Engineer: The target is the glycine cleavage system H protein from Endomicrobium trichonymphae: MNIPQDLKYTKTHEWVKIDGNKAKVGITDFAQYEITDVVHVELPEIGKQVKKAQPAAVVESVKSAFDIYSPLSGKILEVNDSVLRSPEVINQSPYENGYLFIIEFTDEKEIADLLEADSYKNLI

The starting design is a 94-residue minibinder: LNLSEAEGRAAVDRIAEFFVRLERLVAERVRRSGSPEDEEELRLVRRRLRRIRSLQAAGDYSDATVRTLLRYMRYQIEVHGIDEYRDFLRRFFR

The two are predicted to dock like this:
């Protein structure tokens, strides 16, 4: 499983790339492997306020739907429209083209609760 | 696929009929068994039915929409053994 060292992680298999007060969010290579073929995605509305660990998106295979939890509290700034049109991009490129949304966060203390890559690797 | 708007609408409407029947069948199973597996299946079926109704309200009958719904339907027919929609599916899967 690919686990980039420059990302933060959640116990529920979201990855987080922090850039200033913004965070890009997607699901890990492990999560996409466990989900199998992604056939549908639901993304949050731009401008929505979310809390840490709140369901923010849904990723579906034909068999199951999986809630995707926000890793940080904040406001949804952007969503990745390309995964709505081509959900399989999540399987093909989970850390790049398959990201789900970007959040503007204000509580930097919540970053401390995120896992480093080595801690996440031990979890899976 | 290469469906006209009318063909796309007819397909989505027919798939909606299937999911309405499936919801009733799975809900009855939950009432009889109450197993966690059946309850989870009912939640999935209801989520998909709500999505189909939302697509109908939005008028989204695109090939992409129909393809996704057909994949859901094929899986559910395989799981539940509902064969009366198989001729409909045959038009889209070979």

How does it sit on the target?

Analyst: Every structure and outcome here is a model's prediction, not a measurement. The binder uses its second and third helices. On helix 2, Arg48 forms a salt bridge with target Glu60 and hydrogen bonds to the backbone of target Ser61 and Val62. Binder Arg47 pairs with target Glu42, Arg51 hydrogen bonds to target His40, and Leu44 rests against target Ser64. On helix 3, Arg71, Tyr72 and Tyr75 cover the target's Val39, Val62 and Lys63, with Tyr72 also hydrogen bonding to target Glu60.

Engineer: What does R48L do?

Analyst: The mutant is less likely to bind, by the model. Leucine can supply neither the charge that meets target Glu60 nor the side-chain hydrogen bonds to the target backbone, which probably explains why the binder can't be placed reliably.

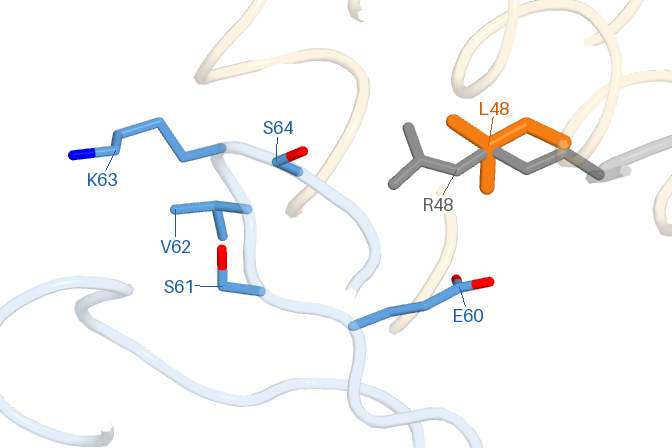
R48L near target Glu60, Ser61 and Val62, with the old side chain gray, the new one orange and target residues blue. Throughout, dashed lines are the polar contacts of just the one model drawn; only those that persist from model to model count as bonds in the text.

Engineer: And L44N/R51Y/T68R/Y75V?

Analyst: Binding becomes far less likely in the prediction, and no dependable pose emerges. Binder Leu44 and Tyr75 normally lie against the target's Val62 to Ser64 loop, Arg51 meets target His40, and Thr68 grazes target Val39. Stripping cover from that loop may hurt, but the mutations can't be judged separately. The starting design remains the current lead.

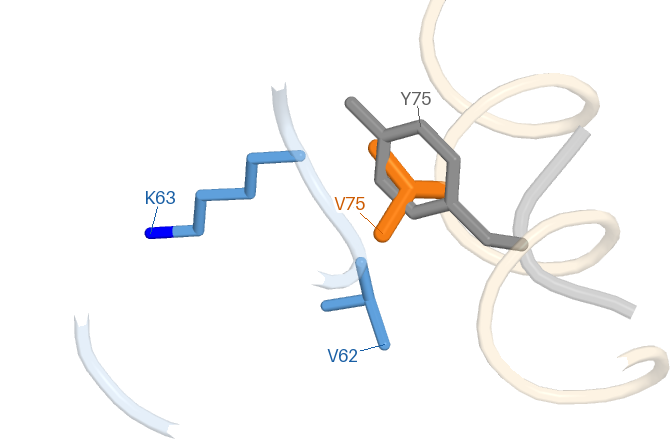
Y75V beside target Val62 and Lys63.

Engineer: What about Y72F, on helix 3?

Analyst: This one is more likely to bind, by the model, and becomes the current lead. Removing the hydroxyl gives up the hydrogen bond to target Glu60, while the ring sits against the target's Val39, Glu60 and Val62. Binder Arg51 gains salt bridges to target Glu42 and Glu60, and binder Arg47 reaches target Asp67. A plain ring may suit the valines while leaving the glutamate freer for charged partners.

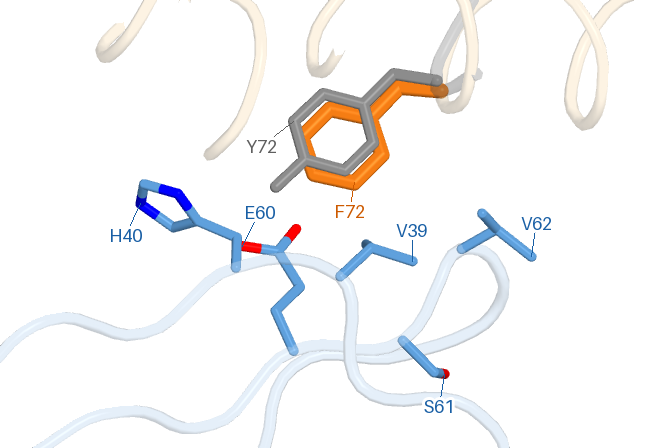
Y72F among target Val39, Glu60 and Val62.

Engineer: How does L25E/E28A/F72A/I77L compare?

Analyst: Its predicted chance of binding is about the same, so it isn't kept. Of these binder positions, only 72 meets the target, and alanine there just brushes target Val39 and Val62. Binder Leu44, Arg47 and Arg48 add contacts with target Glu60, while others disappear, including binder Arg71 against target Val39. The ring may be dispensable, though the accompanying mutations could mask a cost.

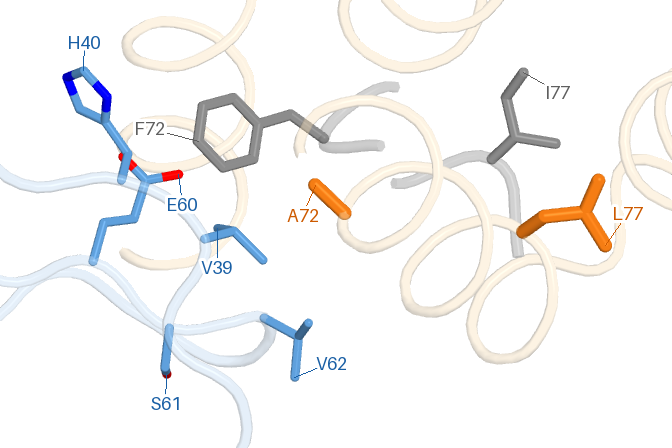
F72A and I77L, with target Val39, Glu60 and Val62.

Engineer: What happens with R48H?

Analyst: The model finds it far less likely to bind and gives no trustworthy placement. Histidine is shorter than arginine and mostly neutral, so it presumably can't engage target Glu60 and the neighboring backbone together.

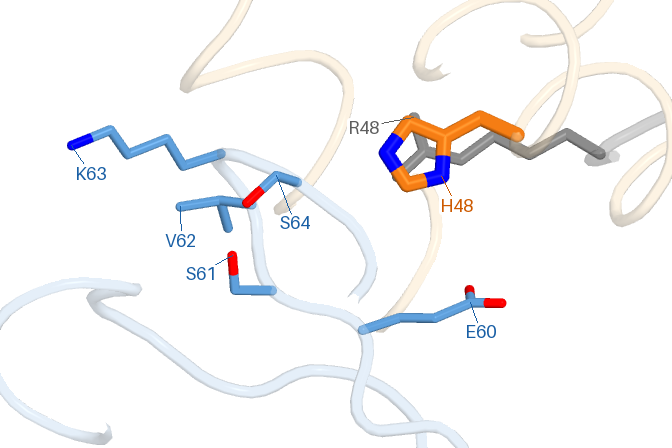
R48H beside target Glu60, Ser61 and Val62.

Engineer: And R51W, a turn along helix 2?

Analyst: Binding is more likely, by the model, and Trp51 joins Phe72 in the current lead. Tryptophan gives up the salt bridges to target Glu42 and Glu60 but stays against target His40, which binder Phe72 now touches too. A broad aromatic face on that histidine seems worth more than the ion pairs, which often contribute little when exposed to water.

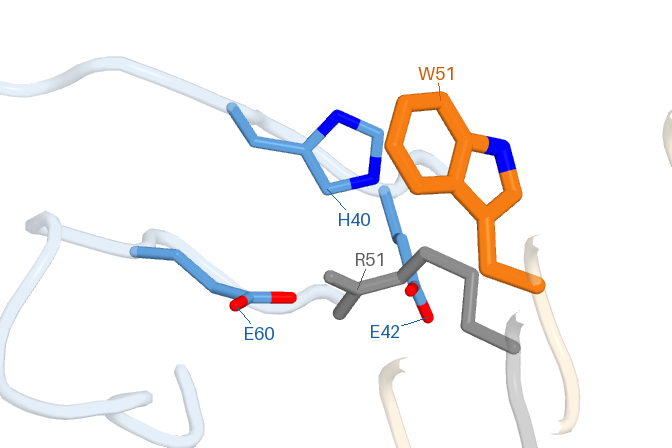
R51W with target His40, Glu42 and Glu60.

Engineer: What comes of L25R/R71L/D87P/R91E?

Analyst: The mutant is predicted less likely to bind and is dropped. Binder Leu71 lies against target Val39 as the arginine does, and the other positions have no lasting contact, so the interface doesn't explain it. Proline at 87 could disturb the binder's helix 4, but that mutation isn't isolated.

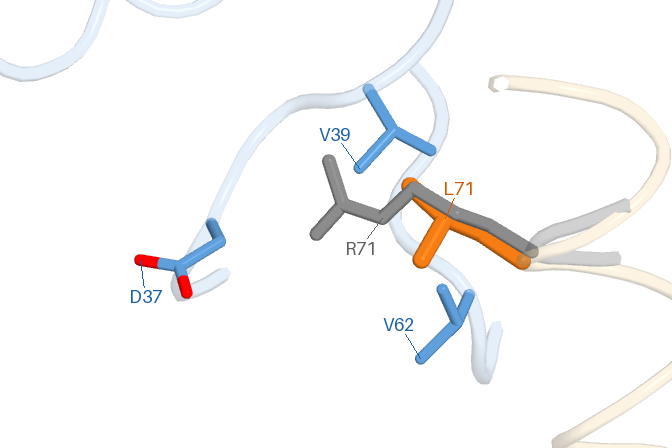
R71L near target Asp37, Val39 and Val62.

Engineer: And P36R?

Analyst: The modelled likelihood of binding hardly moves, and the current lead stays. Binder position 36 is early in helix 2, where neither proline nor arginine engages the target.

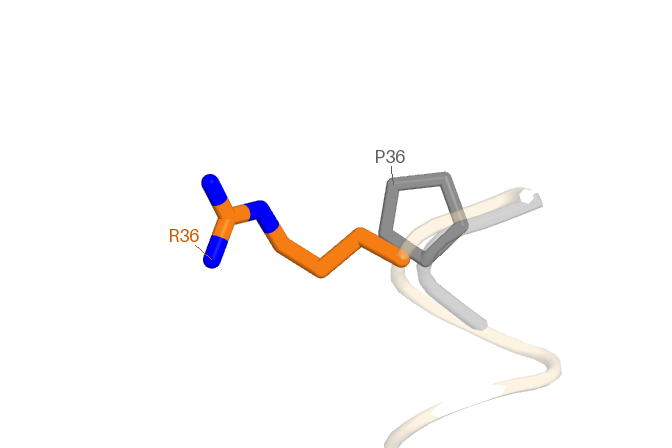
P36R, with no target residue close enough to draw.

Engineer: How about W51R/R67E/T68R/G81R?

Analyst: By the model, it is less likely to bind. Binder Arg51 recovers its salt bridges, and Arg68 reaches the backbone of target Leu84 and Arg85 and leans on Pro87. Meanwhile binder Arg47 loses target Val58 and Asp67, and binder positions 67 and 81 stay out of contact. Giving up the favorable tryptophan is a plausible cause, and the new polar contacts don't rescue the combination.

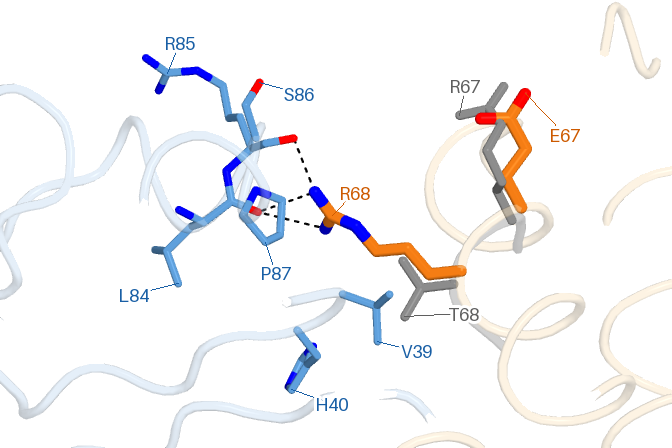
T68R and R67E, with target His40, Leu84, Arg85 and Pro87.

Engineer: What does W51L do alone?

Analyst: It lowers the predicted likelihood of binding. Leucine still touches target His40, but binder Phe72 loses that histidine and binder Arg47 loses target Asp67. Being hydrophobic appears insufficient here, perhaps because a small branched side chain can't match tryptophan's flat surface.

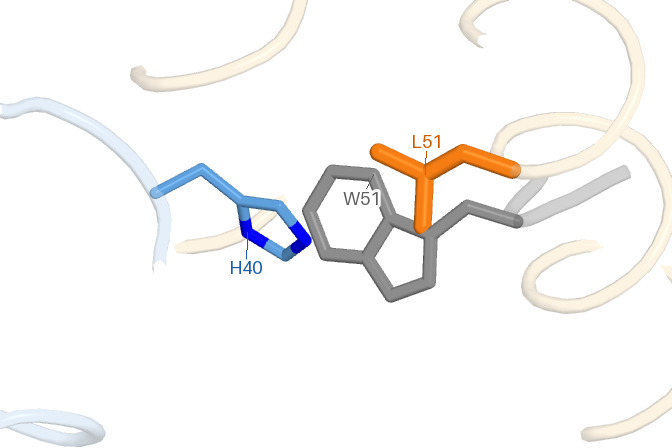
W51L beside target His40.

Engineer: And F88Y, in helix 4?

Analyst: The model sees it as about equally likely to bind, and it isn't carried forward. Neither ring has a stable contact with the target. Elsewhere, binder Thr68 settles against target His40 and binder Arg47 loses its bridge to target Glu42, with no evident net effect.

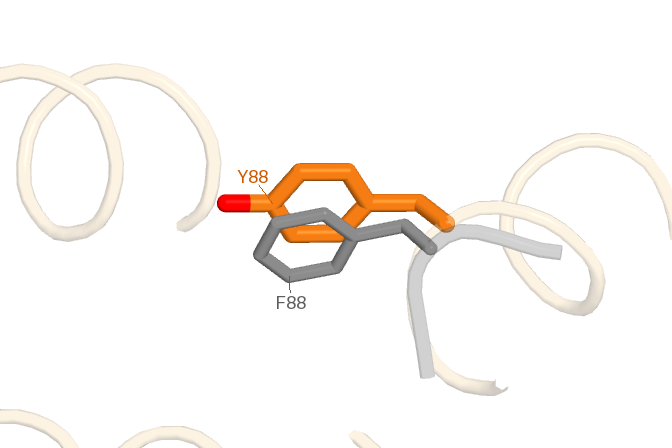
F88Y, with no target residue near enough to show.

Engineer: What about T68E, in helix 3?

Analyst: That mutant is far less likely to bind, by the model. Threonine only skims target Val39 and His40, and glutamate skims those plus Leu84 and Pro87. Binder Arg47 also loses target Asp67. These shifts hardly explain so large a drop. One possibility is that a negative charge is unwelcome on the way to a target face already carrying Glu42 and Glu60.

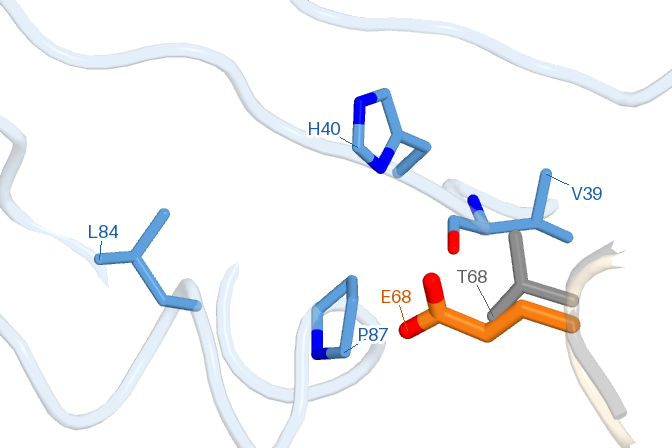
T68E near target Val39, His40, Leu84 and Pro87.

Engineer: How does V12I/L25R/V30A/W51L fare?

Analyst: It comes out less likely to bind in the prediction. The helix 1 mutations are away from the interface. Binder Leu51 keeps contact with target His40, while binder Arg47 trades target Asp67 for Glu60. The result matches W51L alone, so losing tryptophan may be enough to account for it.

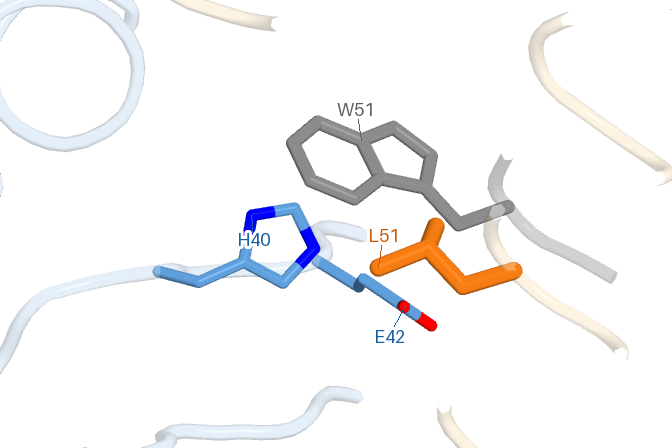
W51L with target His40 and Glu42.

Engineer: And F72Y, with Trp51 present?

Analyst: The model makes binding less likely, so Phe72 stays. Tyrosine regains its hydrogen bond to target Glu60 but loses contact with target His40, and binder Arg47 again swaps target Asp67 for Glu60. Phenylalanine now beats tyrosine in both backgrounds. Since the mutant containing Ala72 holds level, I infer that the hydroxyl's cost matters more than ring size.

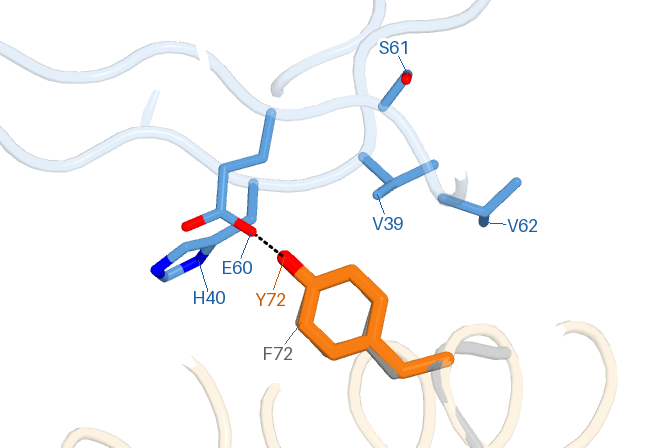
F72Y among target Val39, His40, Glu60 and Val62.

Engineer: What happens with S33T/S54E/A64H/R71L?

Analyst: It is more likely to bind, by the model, and the whole set enters the current lead. Where binder Ala64 makes no persistent contact, histidine hydrogen bonds to the backbone of target Leu84 and rests against Arg85, extending helix 3's reach to a target helix. Binder Leu71 keeps the contact with target Val39, a natural nonpolar pairing, while Thr33 and Glu54 stay off the interface. His64 is a tempting explanation, but no mutant isolates it, and R71L also appears in an unfavorable combination.

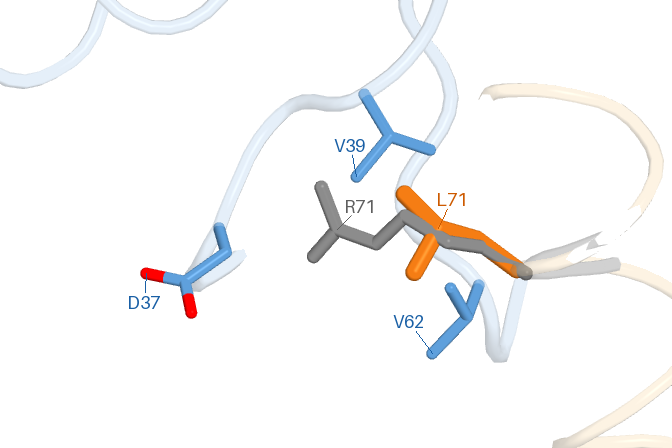
R71L beside target Asp37, Val39 and Val62.

Engineer: What does R48E do?

Analyst: Predicted binding becomes far less likely, with no reliable arrangement of the complex. Glutamate can't donate arginine's hydrogen bonds to the backbone of target Ser61 and Val62, and it probably repels target Glu60.

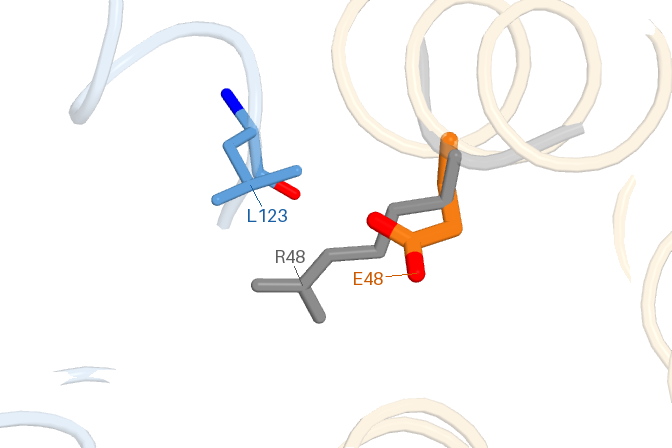
R48E, with the old binder laid onto the new pose and target Leu123 drawn.

Engineer: And E28A by itself?

Analyst: The chance of binding is essentially unchanged, by the model, so the current lead keeps Glu28. Neither side chain at this helix 1 position holds onto the target.

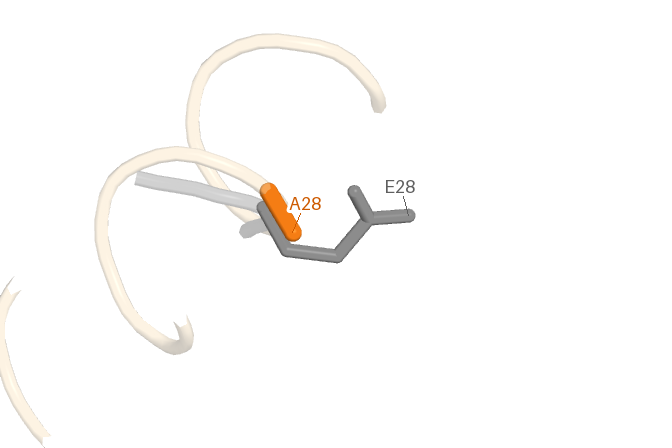
E28A, with no target residue within drawing range.

Engineer: How about W51D?

Analyst: The model rates it far less likely to bind and can't settle on a pose. Aspartate removes the broad surface against target His40 and would put negative charge near target Glu42 and Glu60. Both effects may contribute.

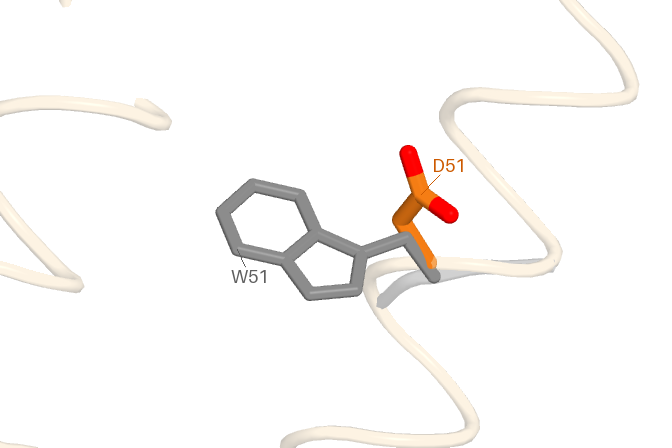
W51D, with the old binder laid onto the new pose and no target residue close enough to draw.

Engineer: And R48I?

Analyst: It is far less likely to bind, by the model, and its placement is uncertain. Isoleucine offers nonpolar bulk for target Val62 but nothing for Glu60 or the backbone. With leucine, histidine and glutamate also unfavorable, the site appears to need arginine's combination of reach, charge and hydrogen bond donors.

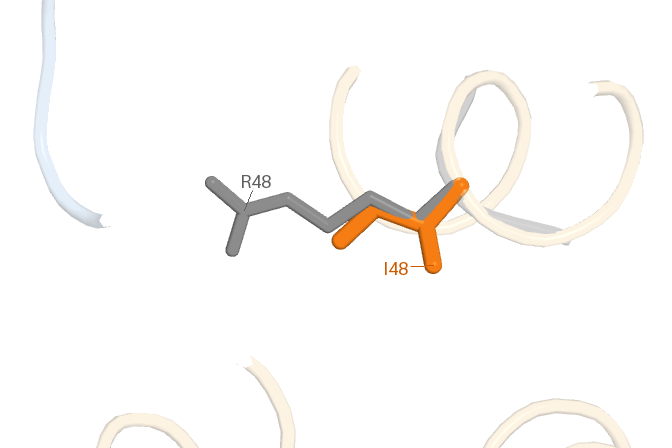
R48I, with the old binder laid onto the new pose and no target residue near enough to show.

Engineer: Which design comes out best overall?

Analyst: The one carrying S33T/R51W/S54E/A64H/R71L/Y72F. By the model, it is far more likely to bind than the start, with moderate confidence in its interface. Its sequence is: LNLSEAEGRAAVDRIAEFFVRLERLVAERVRRTGSPEDEEELRLVRRRLRWIRELQAAGDYSDHTVRTLLLFMRYQIEVHGIDEYRDFLRRFFR

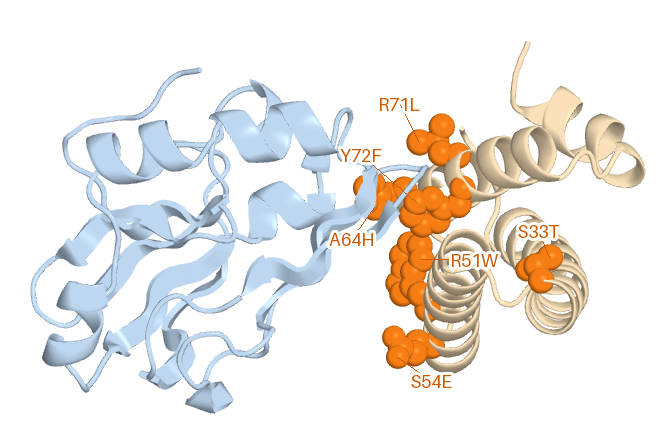
The whole final complex, with the target pale blue, the binder pale orange and side chains that differ from the start as orange spheres.

Engineer: So what does this target want from a binder?

Analyst: On helix 2, the predictions favor arginine at 48 for target Glu60 and the adjoining backbone, and tryptophan at 51 for target His40. Beside them, binder Arg47 pairs with target Glu42, though it is never varied.

On helix 3, they favor phenylalanine over tyrosine at 72, against the target's Val39, His40 and Val62. Binder His64 and Leu71 belong to a favorable set, without separate proof for either. Binder Leu44 and Tyr75 flank the target's Val62 to Ser64 loop and seem worth keeping, although they too change only in a group.

The predictions argue against replacing binder Arg48, shrinking Trp51, or putting an acid at 48, 51 or 68. Single mutations away from the interface make little difference, and an extra salt bridge or hydrogen bond is no guarantee: at binder positions 51 and 72, the model prefers the aromatic side chain that gives such bonds up.